Mutation review of a nanobody against an MPN domain-containing protein

The target is an MPN domain-containing protein from unclassified Chloroflexota, possibly a single domain of it.

Target sequence: MGKLIIPIDIATKVLGYVKEKFPEESCGLLAGFDNKVTIEIPITNQLHSPIKYFMDPMELFKALEKIETLKLDLLGIFHSHPKGPPRPSETDIKEFLYPEVATIICYPESNNWKMKAFLIEHDCYTEMELVIG

Starting nanobody, numbered sequentially rather than by an antibody scheme: QVQLVESGGGLVQAGGSLRLSCAASGSIVGQSLQGWYRQAPGKQRELVATILSKESTEYADSVKGRFTISRDNAKNTVYLQMNSLKPEDTAVYYCRHLYIRPRKIQHYWGQGTQVTVSS

The predicted pose of the binder on its target:
Amino acid sequence: MGKLIIPIDIATKVLGYVKEKFPEESCGLLAGFDNKVTIEIPITNQLHSPIKYFMDPMELFKALEKIETLKLDLLGIFHSHPKGPPRPSETDIKEFLYPEVATIICYPESNNWKMKAFLIEHDCYTEMELVIG
Amino acid sequence: QVQLVESGGGLVQAGGSLRLSCAASGSIVGQSLQGWYRQAPGKQRELVATILSKESTEYADSVKGRFTISRDNAKNTVYLQMNSLKPEDTAVYYCRHLYIRPRKIQHYWGQGTQVTVSS
Repeated sequence: MGKLIIPIDIATKVLGYVKEKFPEESCGLLAGFDNKVTIEIPITNQLHSPIKYFMDPMELFKALEKIETLKLDLLGIFHSHPKGPPRPSETDIKEFLYPEVATIICYPESNNWKMKAFLIEHDCYTEMELVIG
Repeated sequence: QVQLVESGGGLVQAGGSLRLSCAASGSIVGQSLQGWYRQAPGKQRELVATILSKESTEYADSVKGRFTISRDNAKNTVYLQMNSLKPEDTAVYYCRHLYIRPRKIQHYWGQGTQVTVSS
């Protein structure tokens, strides 16, 4: 099980985006090489809900095309839990379709936003090492 | 390899309907997303409809309410039902499949099918 590396500038952009969308859950994709993220692609949560997310299908399709055109890997899918907890929900686990792609949960802690990474496999999850630098 | 074959295009009068089909063959593995694009003469290719599942479809504003995308997984075929056709819908229509394997995205295009809507 590898680690995920997110440069500080990209992590800042993702956390800024999810904070801006509060109290709705927000979401998007992370792409790069060799487990190092090089680009974040925010995607509209079609549900506009504080407790559930569903990526807009038109935006998702275009985002996947962009990742392919840039010859990058899909490294992660992020979404926010505005009220916590900082772990995948039962719904996240049951509906996850992308084995080997990390799930990044963005969550508030005090006045700050933080993120954790997980791998979801077969109705369970394990926390993945996340390096922000 | 995956190959995509479109069918169902043709000439139709304004207000009419057509149903496009996109049959996929070959080694189909992984999660897939399907979409329909169109390209009118002298214009950029545009994405008009996408499908992730029976309940997860989306459309460009210009076709919303008139076009319906659907999928038959048993036949590996994606459909585009086009109703209330307008002359501005005249274009070559292409299907596109995106596959995610494990983290790589692989894409395929069909050869295109002409749709011409006369007034």

All structures and binding effects described here are computed predictions, not laboratory measurements.

Trial 1 takes the starting design as the reference, the best binder so far, and mutates Gly35 to Leu and Tyr59 to Phe. The original residues only graze target Phe61 and Met58, respectively. In the modelled complex, the variant binds less favorably than the reference. It has no reliable pose, so contacts cannot explain the loss, though leucine may need room that glycine does not.

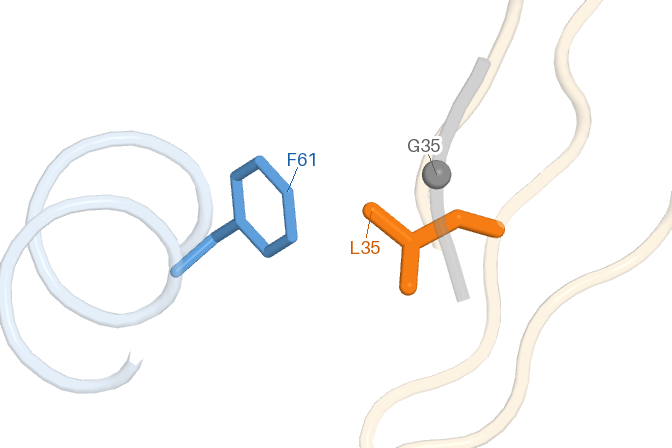
Binder Gly35 to Leu beside target Phe61, with the old residue in gray, the new in orange and the target in blue. These views use one predicted model apiece and draw its polar contacts as dashes; the description keeps to bonds found in a majority of the models.

Trial 2 mutates binder Thr50 to Ala and Leu98 to Val. Thr50, in CDR2, rests on target Met58 and Phe61, and Leu98, in CDR3, on target Phe61 and Glu65. The predicted result is a setback. The variant's placement is uncertain, but both side chains shrink, which may leave the target's Phe61 ring poorly covered.

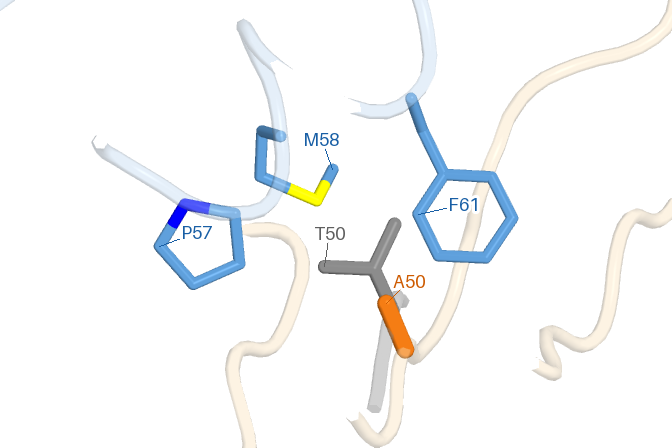
Binder Thr50 to Ala with target Pro57, Met58 and Phe61.

Trial 3 mutates binder Leu52 to Met and Leu98 to Thr. Leu52, in CDR2, lies against target Phe54, Pro57 and Leu60, while Leu98 meets target Phe61 and Glu65. If we introduce both, we can expect looser binding. No dependable pose emerges. A small, polar threonine plausibly suits an aromatic neighbor less well than leucine does, although the flexible methionine may share the blame.

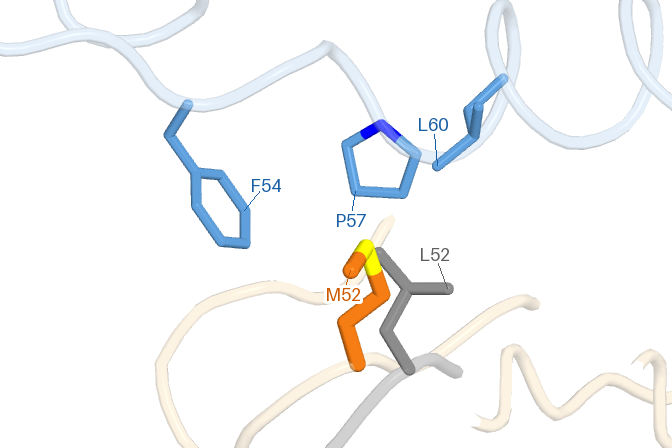
Binder Leu52 to Met with target Phe54, Pro57 and Leu60.

Trial 4 mutates Leu98 to Met and Ile100 to Thr in CDR3. Leu98 touches target Phe61 and Glu65, and Ile100 sits among target Leu64, Leu74 and Tyr98. The pair is predicted to leave the nanobody less able to bind. The new contacts are unresolved, but threonine would put a hydroxyl into a largely hydrophobic patch, and methionine may not reproduce leucine's fit.

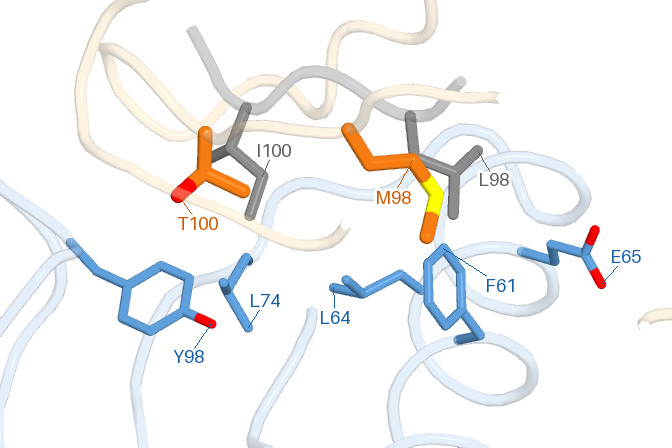
Binder Ile100 to Thr and Leu98 to Met with target Phe61, Leu64, Glu65, Leu74 and Tyr98.

Trial 5 mutates binder Leu98 to Arg and Arg103 to Ala. Leu98 lies on target Phe61 and Glu65. Arg103, in CDR3, hydrogen bonds to target Asn35 and the backbone of target Glu100, leans on that glutamate, and pairs backbone to backbone with target Leu74. The prediction places the variant far below the reference. Without a trustworthy pose the cause is open, but a charge beside the phenyl ring and the loss of a long, hydrogen-bonding side chain could both be costly.

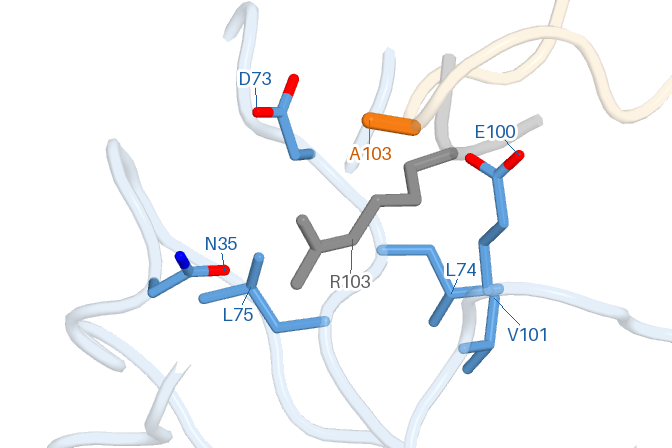
Binder Arg103 to Ala, laid onto the earlier design's pose, with target Asn35, Asp73, Leu74, Leu75, Glu100 and Val101.

Trial 6, still on the starting design, mutates Glu58 to Ala in CDR2 and Pro102 to Gly in CDR3. Glu58 hydrogen bonds to target Gln46 and rests on target Pro57 and Met58, close to the negative charge of target Asp56. Pro102 touches target Glu100. Predicted affinity is far higher, and the variant becomes the reference.

Binder Ala58 keeps the contacts with target Pro57 and Met58, while Gly102 only brushes target Glu100 and Val101. Binder Gln31 now reaches target Tyr98, and Arg103 reaches target Asp73. Relief of charge repulsion probably outweighs the lost hydrogen bond, but glycine may also let CDR3 settle differently, so neither mutation can claim the gain alone.

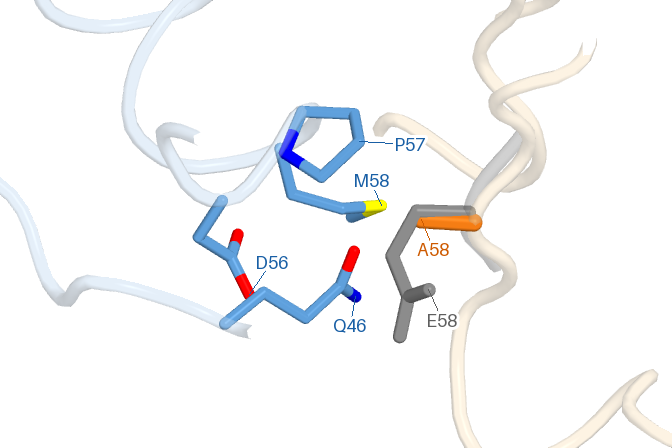
Binder Glu58 to Ala with target Gln46, Asp56, Pro57 and Met58.

Trial 7 mutates binder Ile100 to Arg and Lys104 to Ile. Ile100 contacts target Leu64, Leu74 and Tyr98, and Lys104 lies along target Asp73 in a salt bridge. In the modelled complex, the variant binds far less favorably. Arg100 stays on target Tyr98 and hydrogen bonds to the backbone of target Leu97 and Pro99, but leaves Leu64 and Leu74. Ile104 hardly reaches target Asp73. The new hydrogen bonds apparently cannot repay the lost hydrophobic packing and charge pairing.

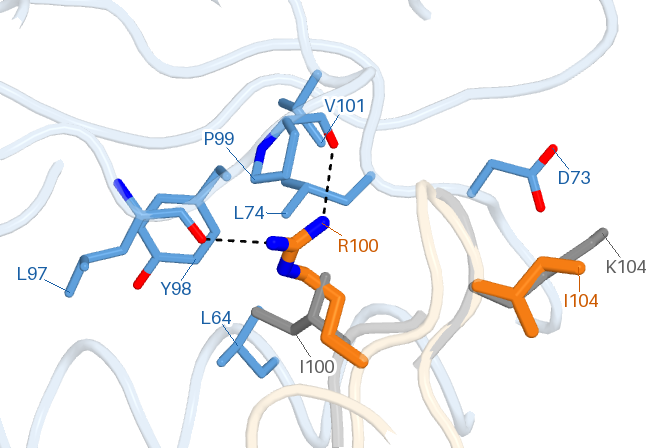
Binder Ile100 to Arg and Lys104 to Ile with target Leu64, Asp73, Leu74, Leu97, Tyr98, Pro99 and Val101.

Trial 8 mutates binder Tyr59 to Arg and Ile100 to Lys. Tyr59 skims target Met58, and Ile100 nestles against target Leu64, Leu74 and Tyr98. The computed verdict is a setback. Arg59 remains peripheral, while Lys100 trades the leucines for target Val101 and a hydrogen bond to the backbone of target Pro99, keeping Tyr98. Binder Ile105 also loses target Ile67. As with arginine, a charged side chain at position 100 seems to turn away from the hydrophobic patch.

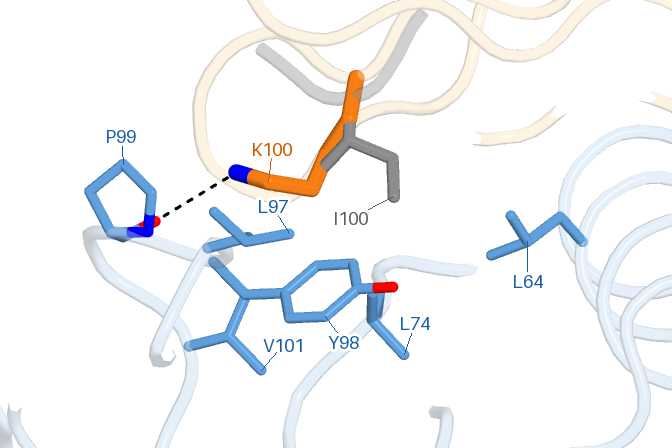
Binder Ile100 to Lys with target Leu64, Leu74, Leu97, Tyr98, Pro99 and Val101.

Trial 9 mutates binder Val29 to Ser and Lys104 to Arg. Val29, in CDR1, has no consistent target contact, and Lys104 pairs with target Asp73. With these mutations, we can expect binding to hold about steady, and the reference stays. Ser29 is likewise unengaged, and Arg104 preserves the salt bridge, which suggests that either positive side chain serves.

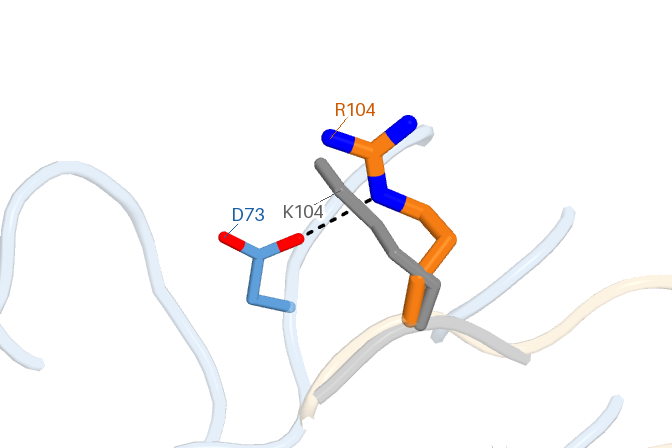
Binder Lys104 to Arg with target Asp73.

Trial 10 mutates binder Gly35 to Val and Lys104 to Thr. Gly35 is at the fringe of target Phe61, and Lys104 forms the salt bridge to target Asp73. The variant is predicted to be less able to bind. Val35 now presses on target Phe61, but binder Leu33 loses target Leu64, Leu52 loses target Pro57, and Tyr37 loses its hydrogen bond to target Glu65. Thr104 scarcely meets the aspartate. Both the missing charge and displacement by the added bulk may contribute.

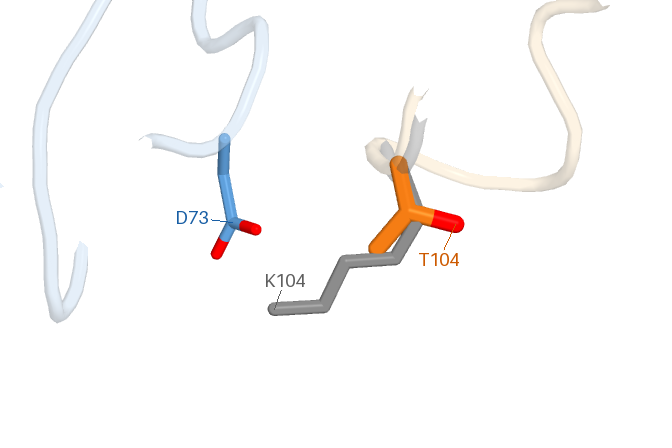
Binder Lys104 to Thr with target Asp73.

Trial 11 mutates Gln31 to Phe in CDR1 and His107 to Ala in CDR3. Gln31 rests on target Leu97 and Tyr98, and His107 touches and hydrogen bonds to target Glu68. The prediction places the variant above the reference, and both mutations are carried forward.

Phe31 keeps the same partners, and Ala107 still touches target Glu68 without the hydrogen bond. Some packing disappears elsewhere, including binder Tyr37 on target Phe61 and binder Ile100 on target Leu74. A phenyl ring plausibly suits a leucine and tyrosine surface better than an amide does, although its effect is not separated from that of the alanine.

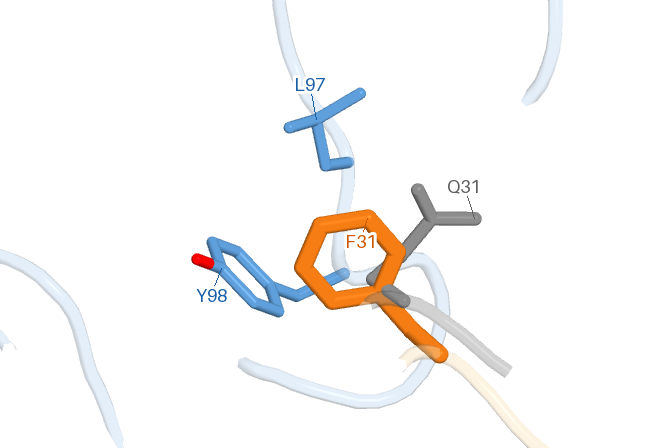
Binder Gln31 to Phe with target Leu97 and Tyr98.

Trial 12 mutates binder Phe31 to Tyr and Ile105 to Val. Phe31 covers target Leu97 and Tyr98, and Ile105 lies along the target helix at Leu64, Ile67 and Glu68. Computed affinity is similar, and neither mutation is kept. Tyr31 retains the ring's contacts, while Val105 gives up target Ile67. Either ring seems acceptable, and the reach to Ile67 appears dispensable here.

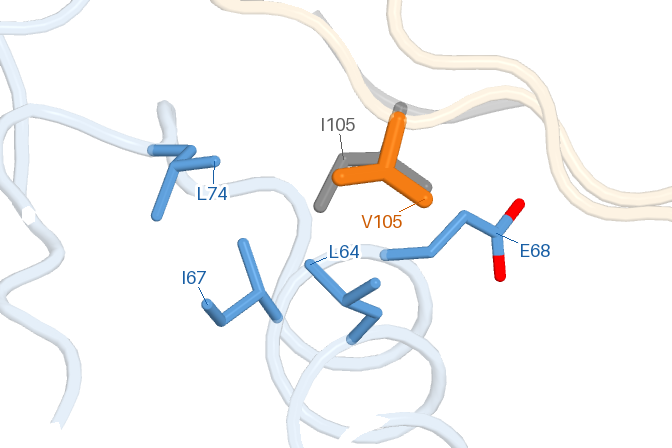
Binder Ile105 to Val with target Leu64, Ile67, Glu68 and Leu74.

Trial 13 mutates binder Arg96 to Tyr and Arg103 to Asn. Arg96 touches target Phe61 and forms a salt bridge with target Glu65. Arg103 spans target Asp73, Leu75 and Glu100, hydrogen bonding to target Asn35 and the Leu74 and Glu100 backbones. In the modelled complex, the variant binds less favorably. Tyr96 keeps target Phe61 but has no salt bridge, and Asn103 retains only target Asp73 and the backbone pairing with Leu74. Asparagine is probably too short to replace arginine, though both positions lose interactions.

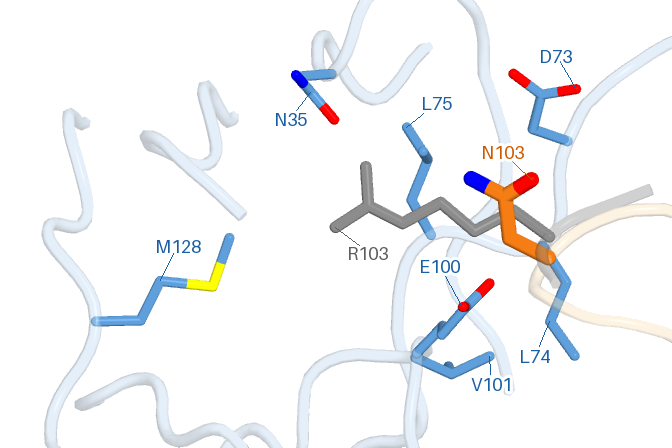
Binder Arg103 to Asn with target Asn35, Asp73, Leu74, Leu75, Glu100, Val101 and Met128.

Trial 14 mutates binder Leu33 to Tyr and Ala58 to Ile. Leu33, in CDR1, meets target Phe61 and Leu64, and Ala58 meets target Pro57 and Met58. The predicted result is a large setback. Both new residues keep those partners, and Tyr33 adds a hydrogen bond to target Tyr98. Binder Tyr37, however, shifts its packing from target Glu65 to Phe61, while Leu47 loses target Lys62 and Thr50 loses target Met58. The larger side chains may be levering the nanobody away from the helix.

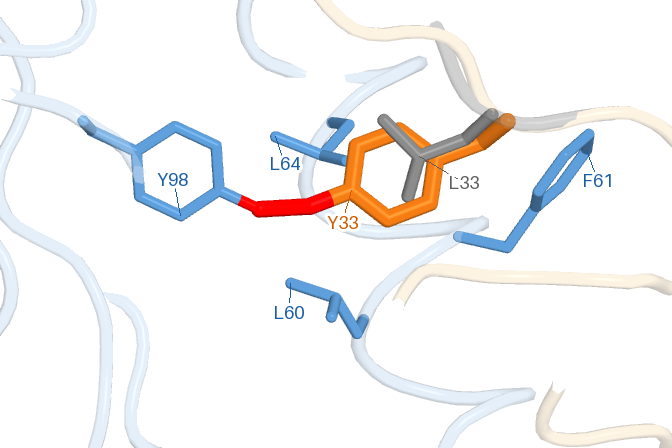
Binder Leu33 to Tyr with target Leu60, Phe61, Leu64 and Tyr98.

Trial 15 mutates Thr50 to Val and Tyr59 to Ser in CDR2. Thr50 sits on target Met58 and Phe61, and Tyr59 just grazes that methionine. If we introduce both, we can expect little change in binding, and the reference stands. Val50 keeps its partners and adds target Pro57, while Ser59 stays marginal. Valine and threonine are nearly the same shape, so size seems to matter more than the hydroxyl.

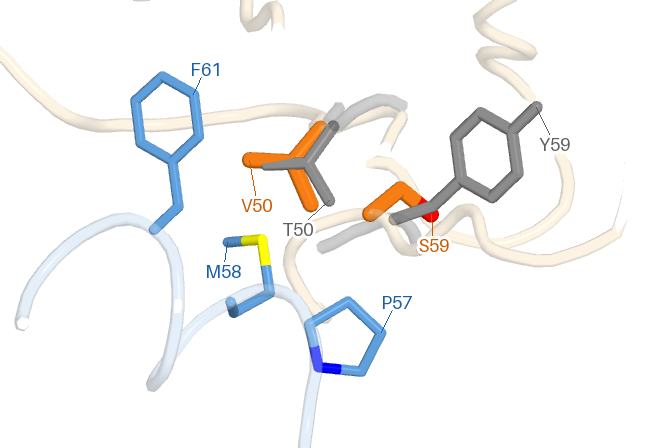
Binder Thr50 to Val and Tyr59 to Ser with target Pro57, Met58 and Phe61.

Trial 16 mutates binder Thr50 to Trp and Arg103 to His. Thr50 contacts target Met58 and Phe61, and Arg103 links target Asn35, the Asp73 to Leu75 strand and Glu100. The pair is expected to leave the nanobody less able to bind. Trp50 adds packing and a hydrogen bond to the backbone at target Pro57. His103 keeps the bonds to the target backbone and touches target Val101, but loses Asn35 and Leu75. The shorter reach at 103 is a likely cost, and tryptophan may be too large despite its added contacts.

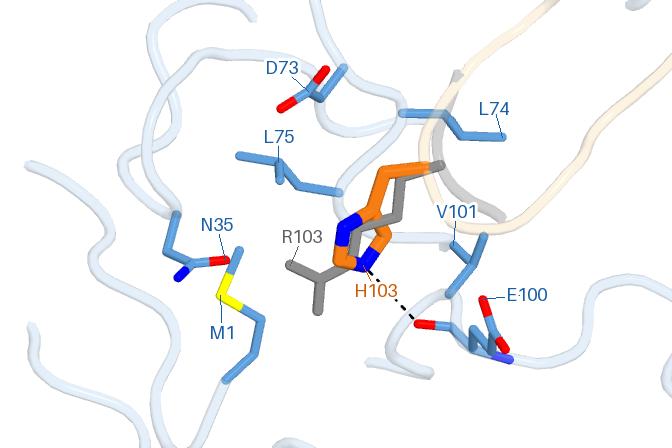
Binder Arg103 to His with target residues including Asn35, Asp73, Leu74, Leu75, Glu100 and Val101.

Trial 17 mutates binder Leu33 to Pro and Arg96 to Leu. Leu33 rests on target Phe61 and Leu64, and Arg96 touches target Phe61 while pairing with Glu65. The prediction places the variant about level with the reference, which is retained. Pro33 keeps only target Phe61, and Leu96 lies against target Phe61 and Glu65 with no salt bridge. That bridge therefore looks replaceable, which points toward binder position 103 as the likelier cost in trial 13.

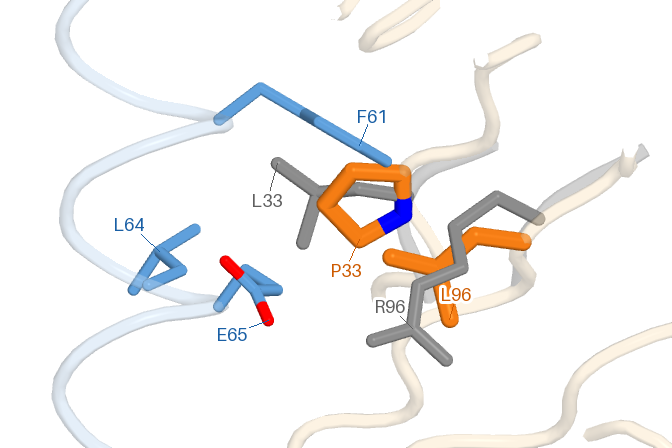
Binder Leu33 to Pro and Arg96 to Leu with target Phe61, Leu64 and Glu65.

The best design is the trial 11 variant, carrying Gln31 to Phe, Glu58 to Ala, Pro102 to Gly and His107 to Ala. It is predicted to bind far better than the start, with a confidently modelled interface.

Final sequence: QVQLVESGGGLVQAGGSLRLSCAASGSIVGFSLQGWYRQAPGKQRELVATILSKESTAYADSVKGRFTISRDNAKNTVYLQMNSLKPEDTAVYYCRHLYIRGRKIQAYWGQGTQVTVSS

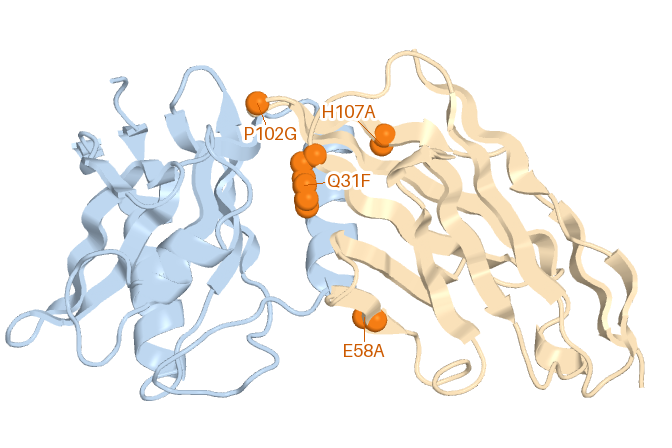
The whole final complex, with the target in pale blue, the binder in pale orange and side chains that differ from the start as orange spheres.

The predictions favor a binder that covers the target helix around Met58, Phe61 and Leu64 with medium-sized, mostly nonpolar side chains. On the nanobody, that means Leu98, Ile100, threonine or valine at 50, and isoleucine or valine at 105, supported by Leu33, Leu52 and the framework residues Tyr37 and Leu47. They also favor a small, uncharged residue at binder position 58, near target Asp56, and an aromatic ring at 31 over target Leu97 and Tyr98. Along the target's Asp73 to Leu75 strand, the preferred CDR3 has glycine at 102, arginine at 103 and a positive charge at 104.

On the binder, the predictions discourage replacing Leu98, putting polar or charged residues at 100, shortening Arg103, neutralizing 104, and adding much bulk at 33, 35, 50 or 58. Positions 29, 59 and 96 appear more forgiving. Because mutations come in pairs throughout, each preference is an inference, but variants that gain a hydrogen bond while giving up hydrophobic packing are repeatedly predicted to bind worse.